We begin with a 93-residue helical minibinder, set against the loops of its target, a plant serine protease inhibitor of the potato inhibitor I family.

Here is the target: MNDNCQILRLRCEYCDCSGISCQSRFPGLKVEWPELKGVSAPEAKRKIENDNPHVTCVIIPEDVDVLAINCCNRVLLRVLVGNCPNGPVVNSPRIG

And here is the starting design: SKKEFVKKLLEKYIKKIKKLLKKSKSKKEREIYQKMIEILQKDYNIFMKYPGYLPYTEEEITEIFEHIARNLAKGLSKKARKKVEEMIKEVRQ

Backbone model:
């Protein structure tokens, strides 16, 4: 029943940067978490939101296209459809 | 319906962007206007494809399309950006 992740509603704080290109907006905070690739999405979410209190992780199926916008308050965590929402993150998490 | 709202919103944008494109003599401006059309069309198609986007309100969808237009307009001259802002106001009304 949880095989179909739903995209959680998040009011986007629109920006024109992603990952390291957002660093100037977050001095002294992390903006990328490549080390969390392969970690379960709930664990990655906890770590990321603790490291940077300005972001919310959104867990989505890996094959879902996203709108052509960047959100500076968002980190996408992609998981395989059959493992969503608890499976390992298959992307390199970053702000955007 | 929400799907009909998004369709009408896209149609308004496409019509107005095509008018800006027709009047533009700058290759760079024409490329930006064409890119606006392409990206707005892509996002419209994403809205139609994924049920997860159904929780977005009409106001949020409006804001998303405005953001896309404004972000691409950053590559335009100040005069052309003002025309894009006027377009956005007309579409919202």

Every structure and every effect on binding that follows is a computer prediction, not a measurement.

The binder sits on two patches. At one, its Asp43, Ile46, Phe47, Tyr50 and Tyr53 line the target loop from Val64 to Ala68, mostly around Leu67. At the other, its fourth helix pairs charges: Glu60 with target Arg9 and Arg11, Glu63 with Arg11, and Lys74 with Asp16. Binder Ile64 and His67 link the patches, both resting on target Tyr14 while reaching Leu67 and Ile69, respectively.

Each step modifies the best design so far, which we will call the parent sequence.

## Step 1: E60K, H67M, K74R

Together, E60K, H67M and K74R are predicted to compromise affinity severely. In the parent sequence, Glu60 faces target Arg9 and Arg11, His67 lies against Tyr14 and Ile69, and Lys74 pairs with Asp16. The variant cannot be placed reliably, so we have no new contacts to read. A lysine facing arginines suggests repulsion, but we cannot separate the three substitutions.

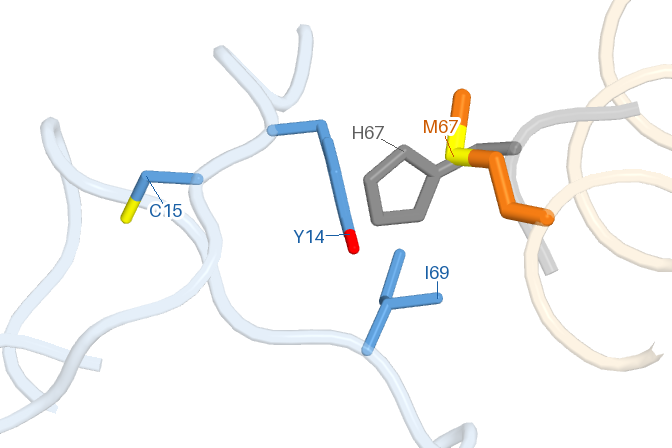
Here is H67M beside target Tyr14, Cys15 and Ile69, with the old side chain gray, the new one orange and target residues blue. The close-ups each come from a single predicted structure, whose polar contacts are dashed; the discussion ignores those that don't recur across predictions.

## Step 2: G52F, Y53I, I64M

Following G52F, Y53I and I64M, predicted affinity decreases, and the binding position becomes uncertain. Gly52 only grazes target Ile7, whereas Ile64 rests on Tyr14 and Leu67, and Tyr53 touches Leu67 and hydrogen-bonds to the Asp65 backbone. An isoleucine side chain cannot make that bond, which is one possible cost.

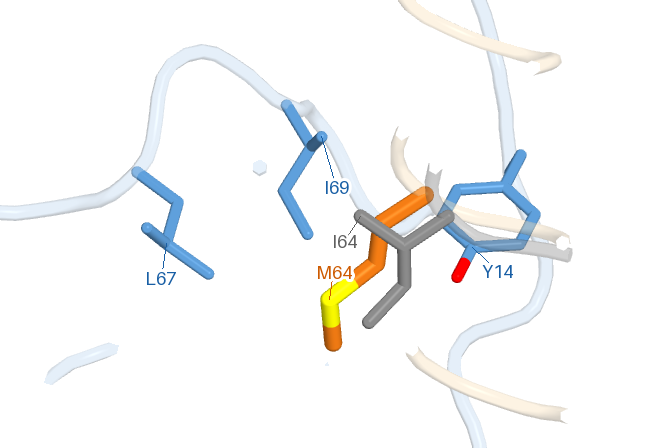
We see I64M with target Tyr14, Leu67 and Ile69.

## Step 3: I39M, D43S, K49H

Swapped into the parent sequence, I39M, D43S and K49H impair modelled binding and leave no dependable pose. Ile39 and Lys49 merely brush the target, while Asp43 sits against Leu67 and Ala68 and bonds to the Ala68 backbone. A shorter serine might not reach, though the other substitutions may contribute.

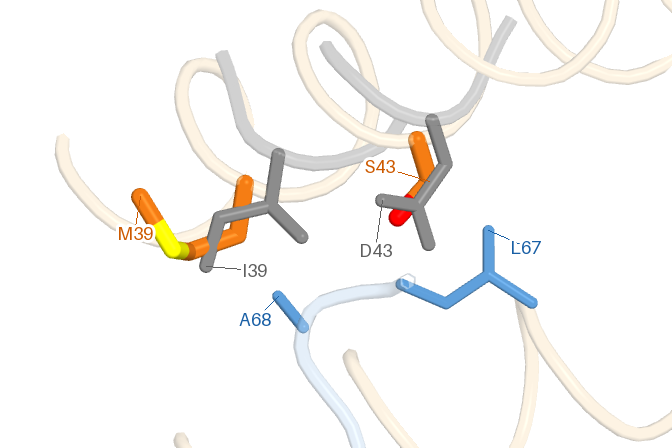
D43S and I39M appear beside target Leu67 and Ala68.

## Step 4: I46Y, Y53W, H67M

For I46Y, Y53W and H67M, binding is expected to drop far below that of the parent sequence. Ile46 and Tyr53 both meet target Asp65 and Leu67, so larger side chains may crowd that loop. Methionine also removes the ring facing target Tyr14. Without a trustworthy pose, these remain guesses.

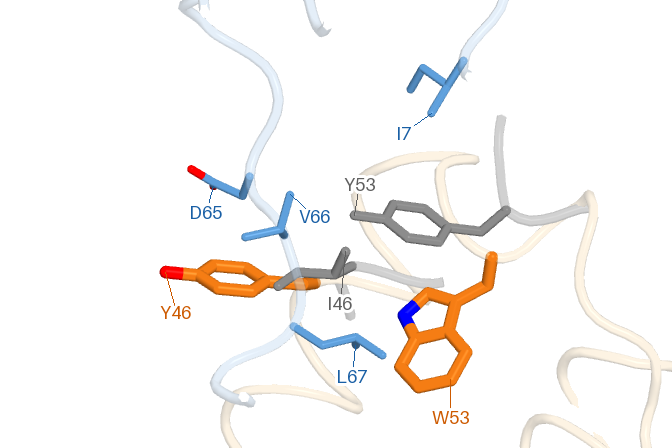
I46Y and Y53W are shown with target Ile7, Asp65, Val66 and Leu67.

## Step 5: G52Y, H67Y, L76M

In the G52Y, H67Y and L76M variant, the binder's predicted hold is stronger. Tyr52 settles onto target Ile7, which glycine scarcely reaches. Tyr67 keeps the histidine's contacts with Tyr14 and Ile69 and adds a hydrogen bond to the Cys15 backbone. Position 76 makes no lasting contact either way.

Elsewhere, binder Tyr50 gains a bond to the target's Asp63 backbone, while Ile64 leaves Leu67. The new tyrosines are plausible contributors, and all three substitutions enter the parent sequence.

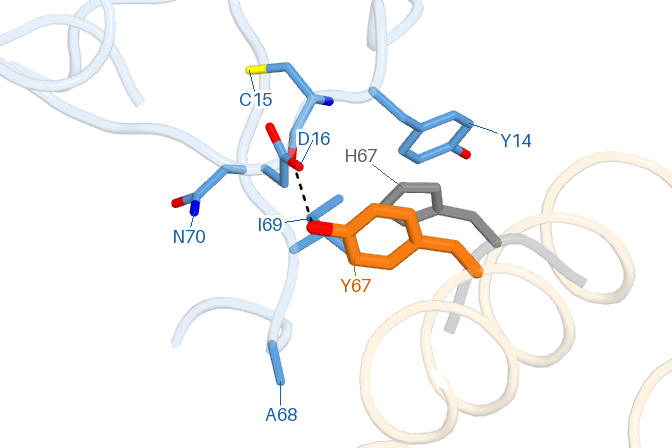
H67Y sits among target Tyr14, Cys15, Asp16, Ala68, Ile69 and Asn70.

## Step 6: Y50L, Y52I, Y67I

With Y50L, Y52I and Y67I in place, computed binding falls steeply, and no clear pose emerges. Consider what these tyrosines supply: Tyr50 bonds to target Asp63 and Asp65, Tyr52 covers Ile7, and Tyr67 bonds to Cys15. The replacements have neither rings nor hydroxyls, suggesting that hydrophobicity alone is not enough across these sites.

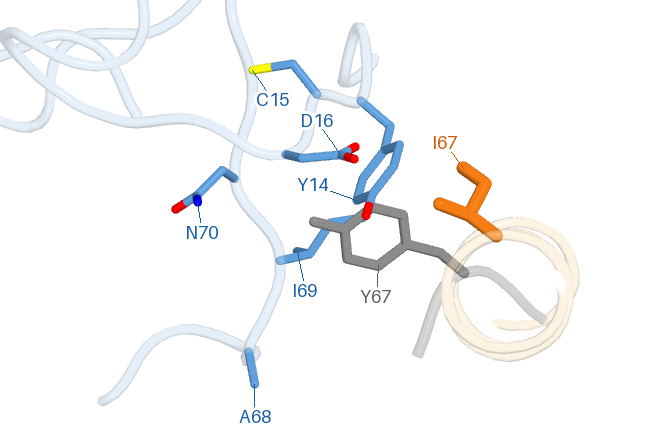
Y67I is drawn with target Tyr14, Cys15, Asp16 and Ile69.

## Step 7: Y53R, E63N, Y67F

The substitutions Y53R, E63N and Y67F greatly compromise predicted affinity. Arginine puts a charge where Tyr53 meets target Leu67, asparagine removes the charge that pairs with Arg11, and phenylalanine lacks a hydroxyl to offer Cys15. Any could matter, and the complex is too uncertain to tell us which.

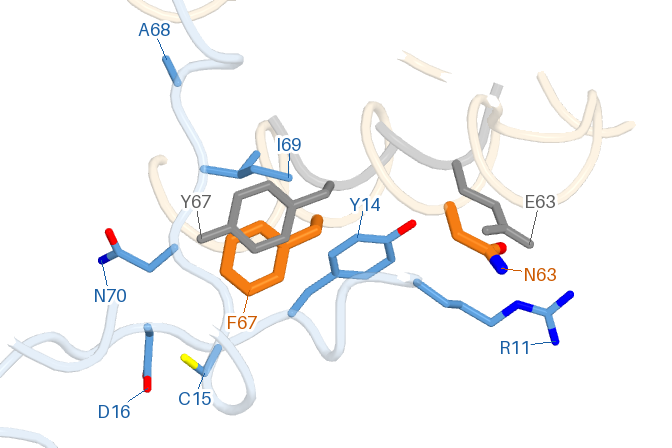
We see Y67F and E63N near target Arg11, Tyr14, Cys15 and Ile69.

## Step 8: Y67F

Following Y67F alone, predicted affinity decreases relative to the parent sequence. Phe67 lies against target Tyr14 and Cys15, but the backbone hydrogen bond is gone, and binder Ile68 takes over the contact with Ile69. Since only a hydroxyl has been removed, we can infer that it helps, probably by anchoring the ring to Cys15.

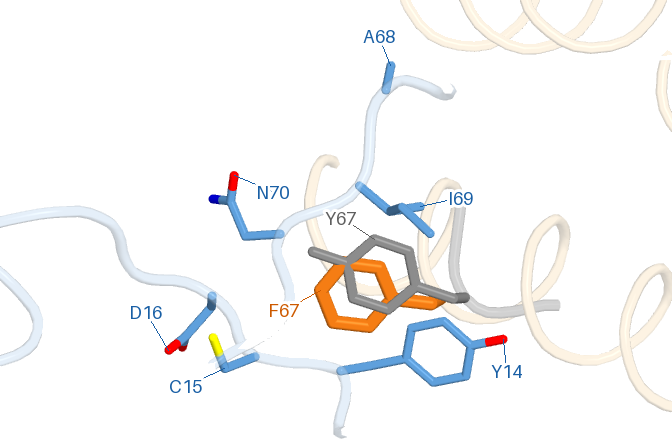
Y67F appears beside target Tyr14, Cys15, Asp16 and Ile69.

## Step 9: I46Y

Introduced into the parent sequence, I46Y sharply impairs modelled binding. Ile46 fits against target Asp65 and Leu67, and with tyrosine there the binder finds no convincing position. This time one substitution is responsible, most likely because the ring is too large for the space.

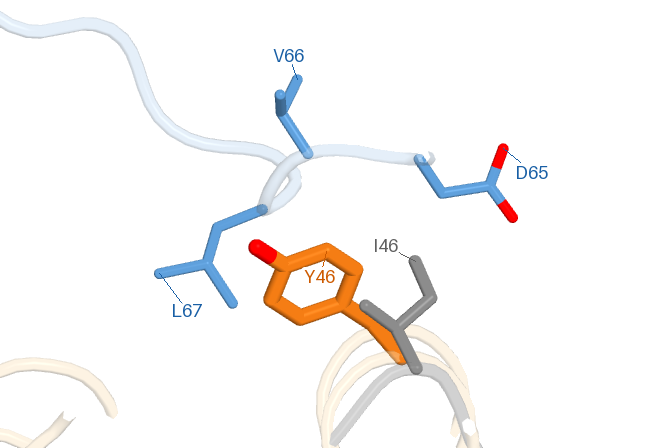
I46Y is shown with target Asp65, Val66 and Leu67.

## Step 10: E60D, E63W, K74L

Once we make E60D, E63W and K74L, binding is expected to decrease. Asp60 preserves the salt bridges to target Arg9 and Arg11. However, Trp63 trades its bridge to Arg11 for packing against Tyr14, and Leu74 loses touch with Asp16. The added aromatic contact apparently fails to repay the lost charge pairs.

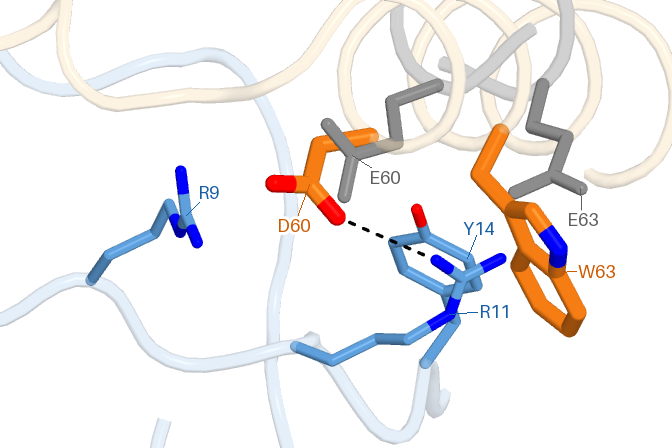
E60D and E63W face target Arg9, Arg11 and Tyr14.

## Step 11: D43I

In the D43I variant, the predicted hold on the target is much weaker, with no reliable pose. Asp43 touches target Leu67, so a hydrophobic replacement might seem reasonable. But it also hydrogen-bonds to the Ala68 backbone, and the result suggests that this spot needs a well-placed polar partner.

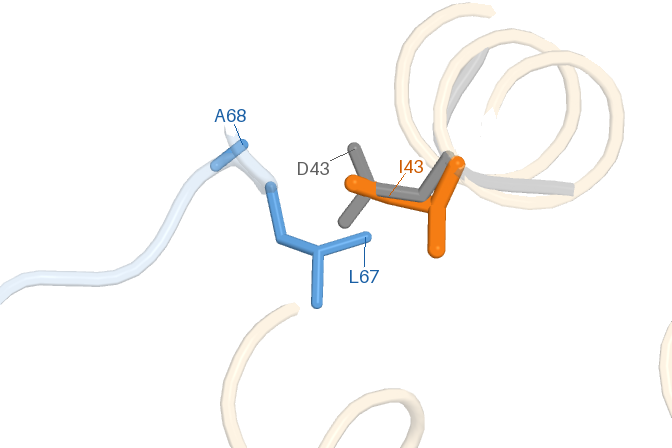
D43I is laid onto the parent sequence's pose, beside target Leu67 and Ala68.

## Step 12: Y52R, E63Q, I68N

With Y52R, E63Q and I68N, computed binding falls a long way. We give up the ring on target Ile7 and the charge facing Arg11. Ile68 hardly meets the target, just skimming Ala68, but might support the binder's own fold. The variant's placement is unresolved, and so is the cause.

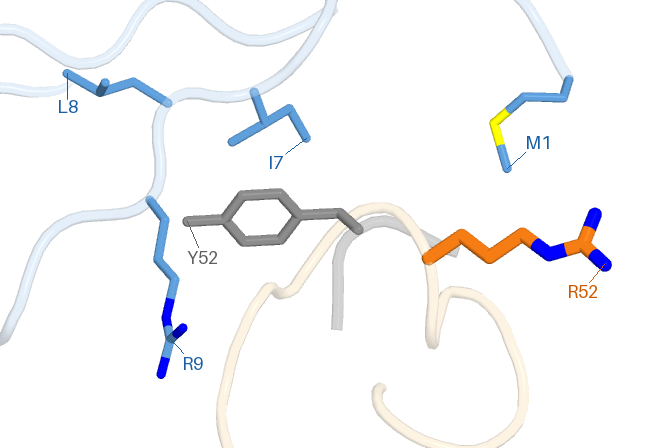
Y52R is drawn with target Met1, Ile7, Leu8 and Arg9.

## Step 13: I46T, Y52K, Y67H

Together, I46T, Y52K and Y67H are predicted to compromise affinity. Thr46 keeps target Asp65 and Leu67 and adds Val66, Lys52 leaves Ile7 for a salt bridge with Asp3, and His67 retains only Tyr14. Binder Tyr53 gains packing too, but Phe47 loses target Leu67 and Tyr50 loses its bonds to Asp65. The new contacts seem to be worth less than those displaced.

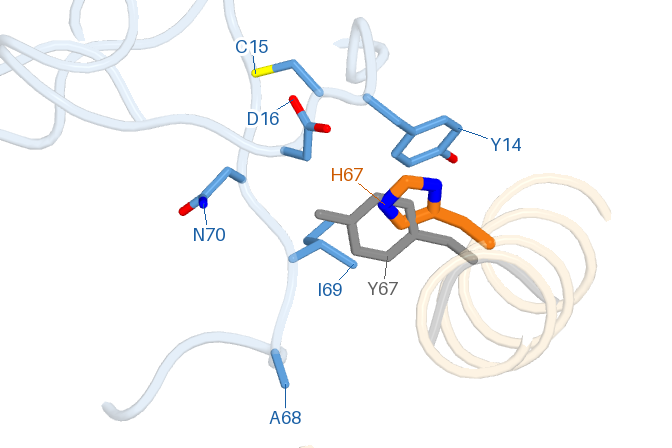
We see Y67H with target Tyr14, Cys15, Asp16 and Ile69.

## Step 14: D43V, Y50S, K74R

After D43V, Y50S and K74R, predicted affinity decreases drastically, leaving no credible pose. Valine, like isoleucine earlier, cannot reproduce Asp43's bond to target Ala68. Serine probably cannot span Asp63 to Asp65 as Tyr50 does. Arginine keeps the charge facing Asp16, making it the least likely culprit.

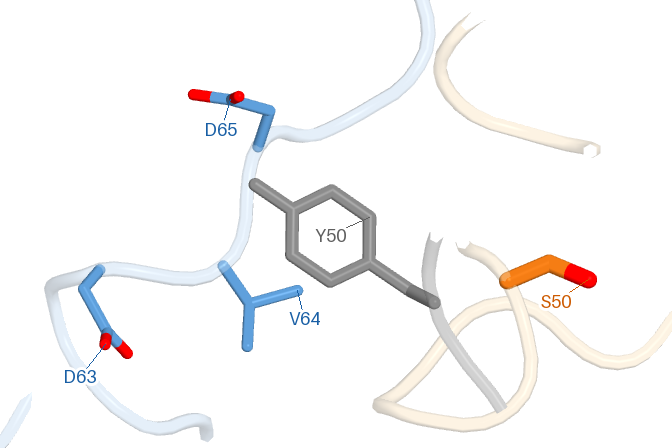
Y50S is overlaid on the parent sequence's pose, with target Asp63, Val64 and Asp65.

## Step 15: E63T

Swapped in alone, E63T impairs modelled binding. Thr63 touches target Tyr14 but cannot form the salt bridge with Arg11, and binder Tyr50 loses its bond to the Asp63 backbone. Tryptophan makes the same trade of Arg11 for Tyr14, so negative charge appears to be what counts here.

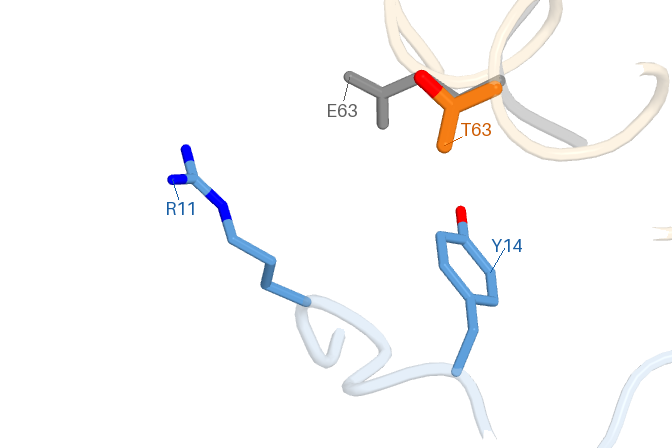
E63T appears with target Arg11 and Tyr14.

## Step 16: I39T

For I39T, binding is expected to increase over the parent sequence. Threonine, like isoleucine, only brushes target Ala68, so the local contacts do not explain the gain. Binder Tyr56 now rests against target Leu67, which may reflect a small shift in seating. We carry I39T forward.

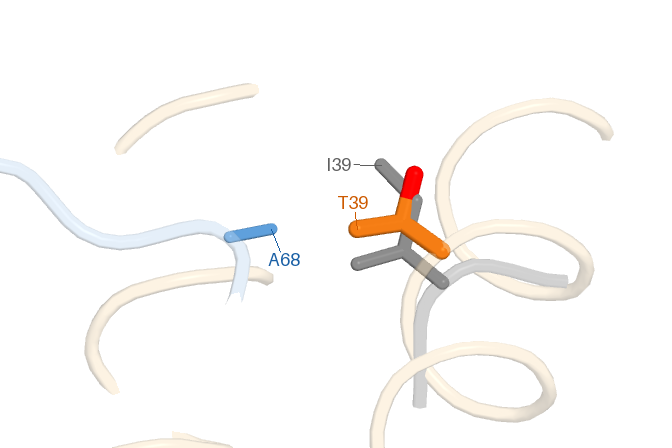
I39T is shown next to target Ala68.

## Step 17: P55E, K74R, V91I

In the P55E, K74R and V91I variant, the predicted hold is stronger. Where Pro55 scarcely reaches target Arg9, Glu55 hydrogen-bonds to it through the binder's backbone, perhaps because removing proline frees the chain. Arg74 keeps the salt bridge to Asp16 and adds packing against it, while position 91 has no stable contact before or after. We cannot divide the credit, and all three join the parent sequence.

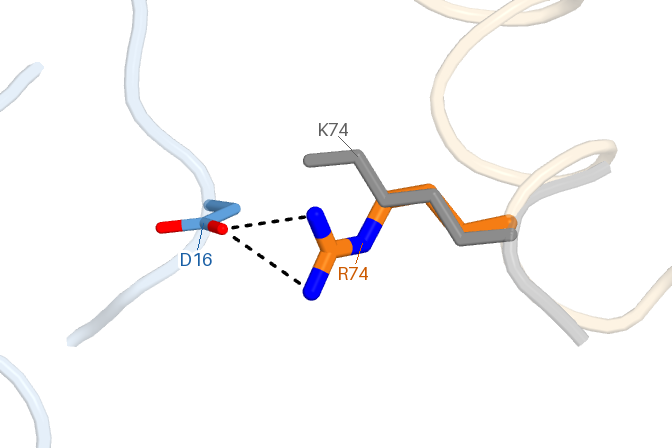
K74R faces target Asp16.

## Step 18: Y52E, Y67H, R74K

With Y52E, Y67H and R74K in place, computed binding falls. By now, Tyr52 also bonds to the backbone of target Leu8; Glu52 loses that bond while still touching Ile7. Notice that His67 keeps the Cys15 bond this time, and Lys74 keeps Asp16. Elsewhere, binder Tyr50 and Tyr53 gain contact with Ile7, but Tyr50 loses its bond to Asp63 and Glu63 its bridge to Arg11. The cost may therefore be spread across the interface.

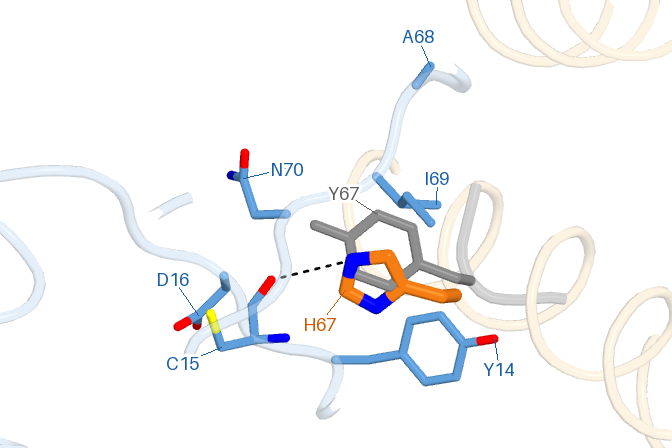
Y67H sits near target Tyr14, Cys15, Asp16 and Ile69.

## Step 19: D43Q, Y52Q, Y53I

The substitutions D43Q, Y52Q and Y53I severely compromise predicted affinity. The original residues bond to the target backbone at Ala68, Leu8 and Asp65, respectively, and each also packs against the target. Disturbing them together plausibly unseats the binder, though we have no firm pose to check.

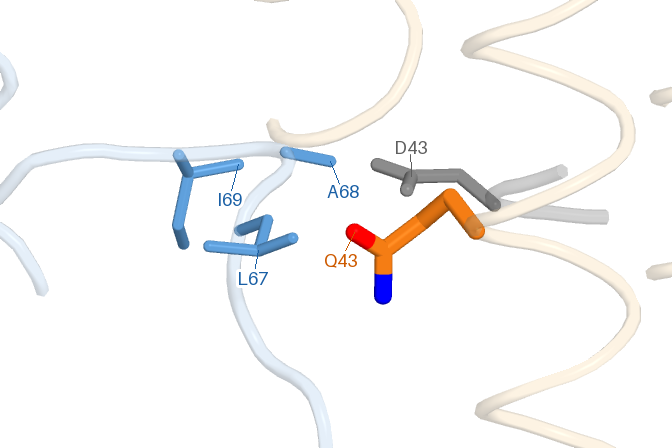
D43Q is drawn with target Leu67, Ala68 and Ile69.

## What this target wants

The best design comes from step 17 and carries I39T, G52Y, P55E, H67Y, K74R, L76M and V91I. Its interface is modelled with confidence, and its predicted binding is far better than the starting design's.

Here is its sequence: SKKEFVKKLLEKYIKKIKKLLKKSKSKKEREIYQKMIETLQKDYNIFMKYPYYLEYTEEEITEIFEYIARNLARGMSKKARKKVEEMIKEIRQ

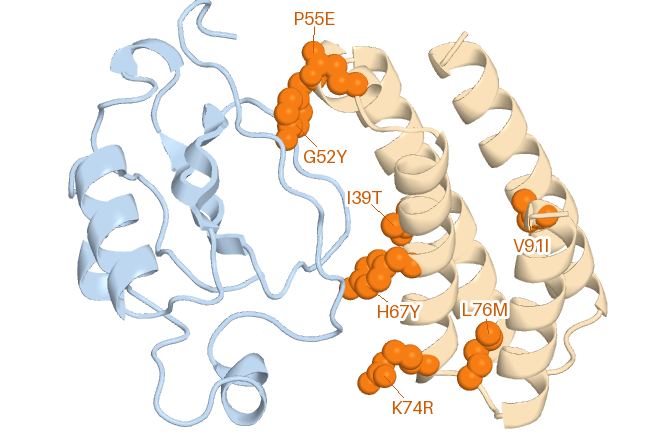
The whole complex shows the target in pale blue and the binder in pale orange, with side chains that differ from the start as orange spheres.

So what do the predictions favor? This target presents loops, and it appears to suit side chains that both pack against them and hydrogen-bond to their exposed backbone. Binder Asp43 does this at target Ala68, Tyr50 and Tyr53 around Asp65, Tyr52 at Ile7 and Leu8, and Tyr67 at Tyr14 and Cys15.

Alongside them, the favored design keeps hydrophobic Ile46 and Phe47 on target Leu67, and Ile64 on Tyr14 and Ile69. It also matches charges, with acids at binder positions 60 and 63 facing Arg9 and Arg11, and arginine at 74 facing Asp16. Threonine is preferred over isoleucine at 39, for reasons that remain unclear.

The single substitutions give us the firmest warnings. The predictions argue against a hydrophobic replacement for Asp43, a bulky ring at 46, losing the charge at 63 and removing the hydroxyl at 67. And as several steps suggest, a new contact is only worth having if it outweighs the ones it displaces.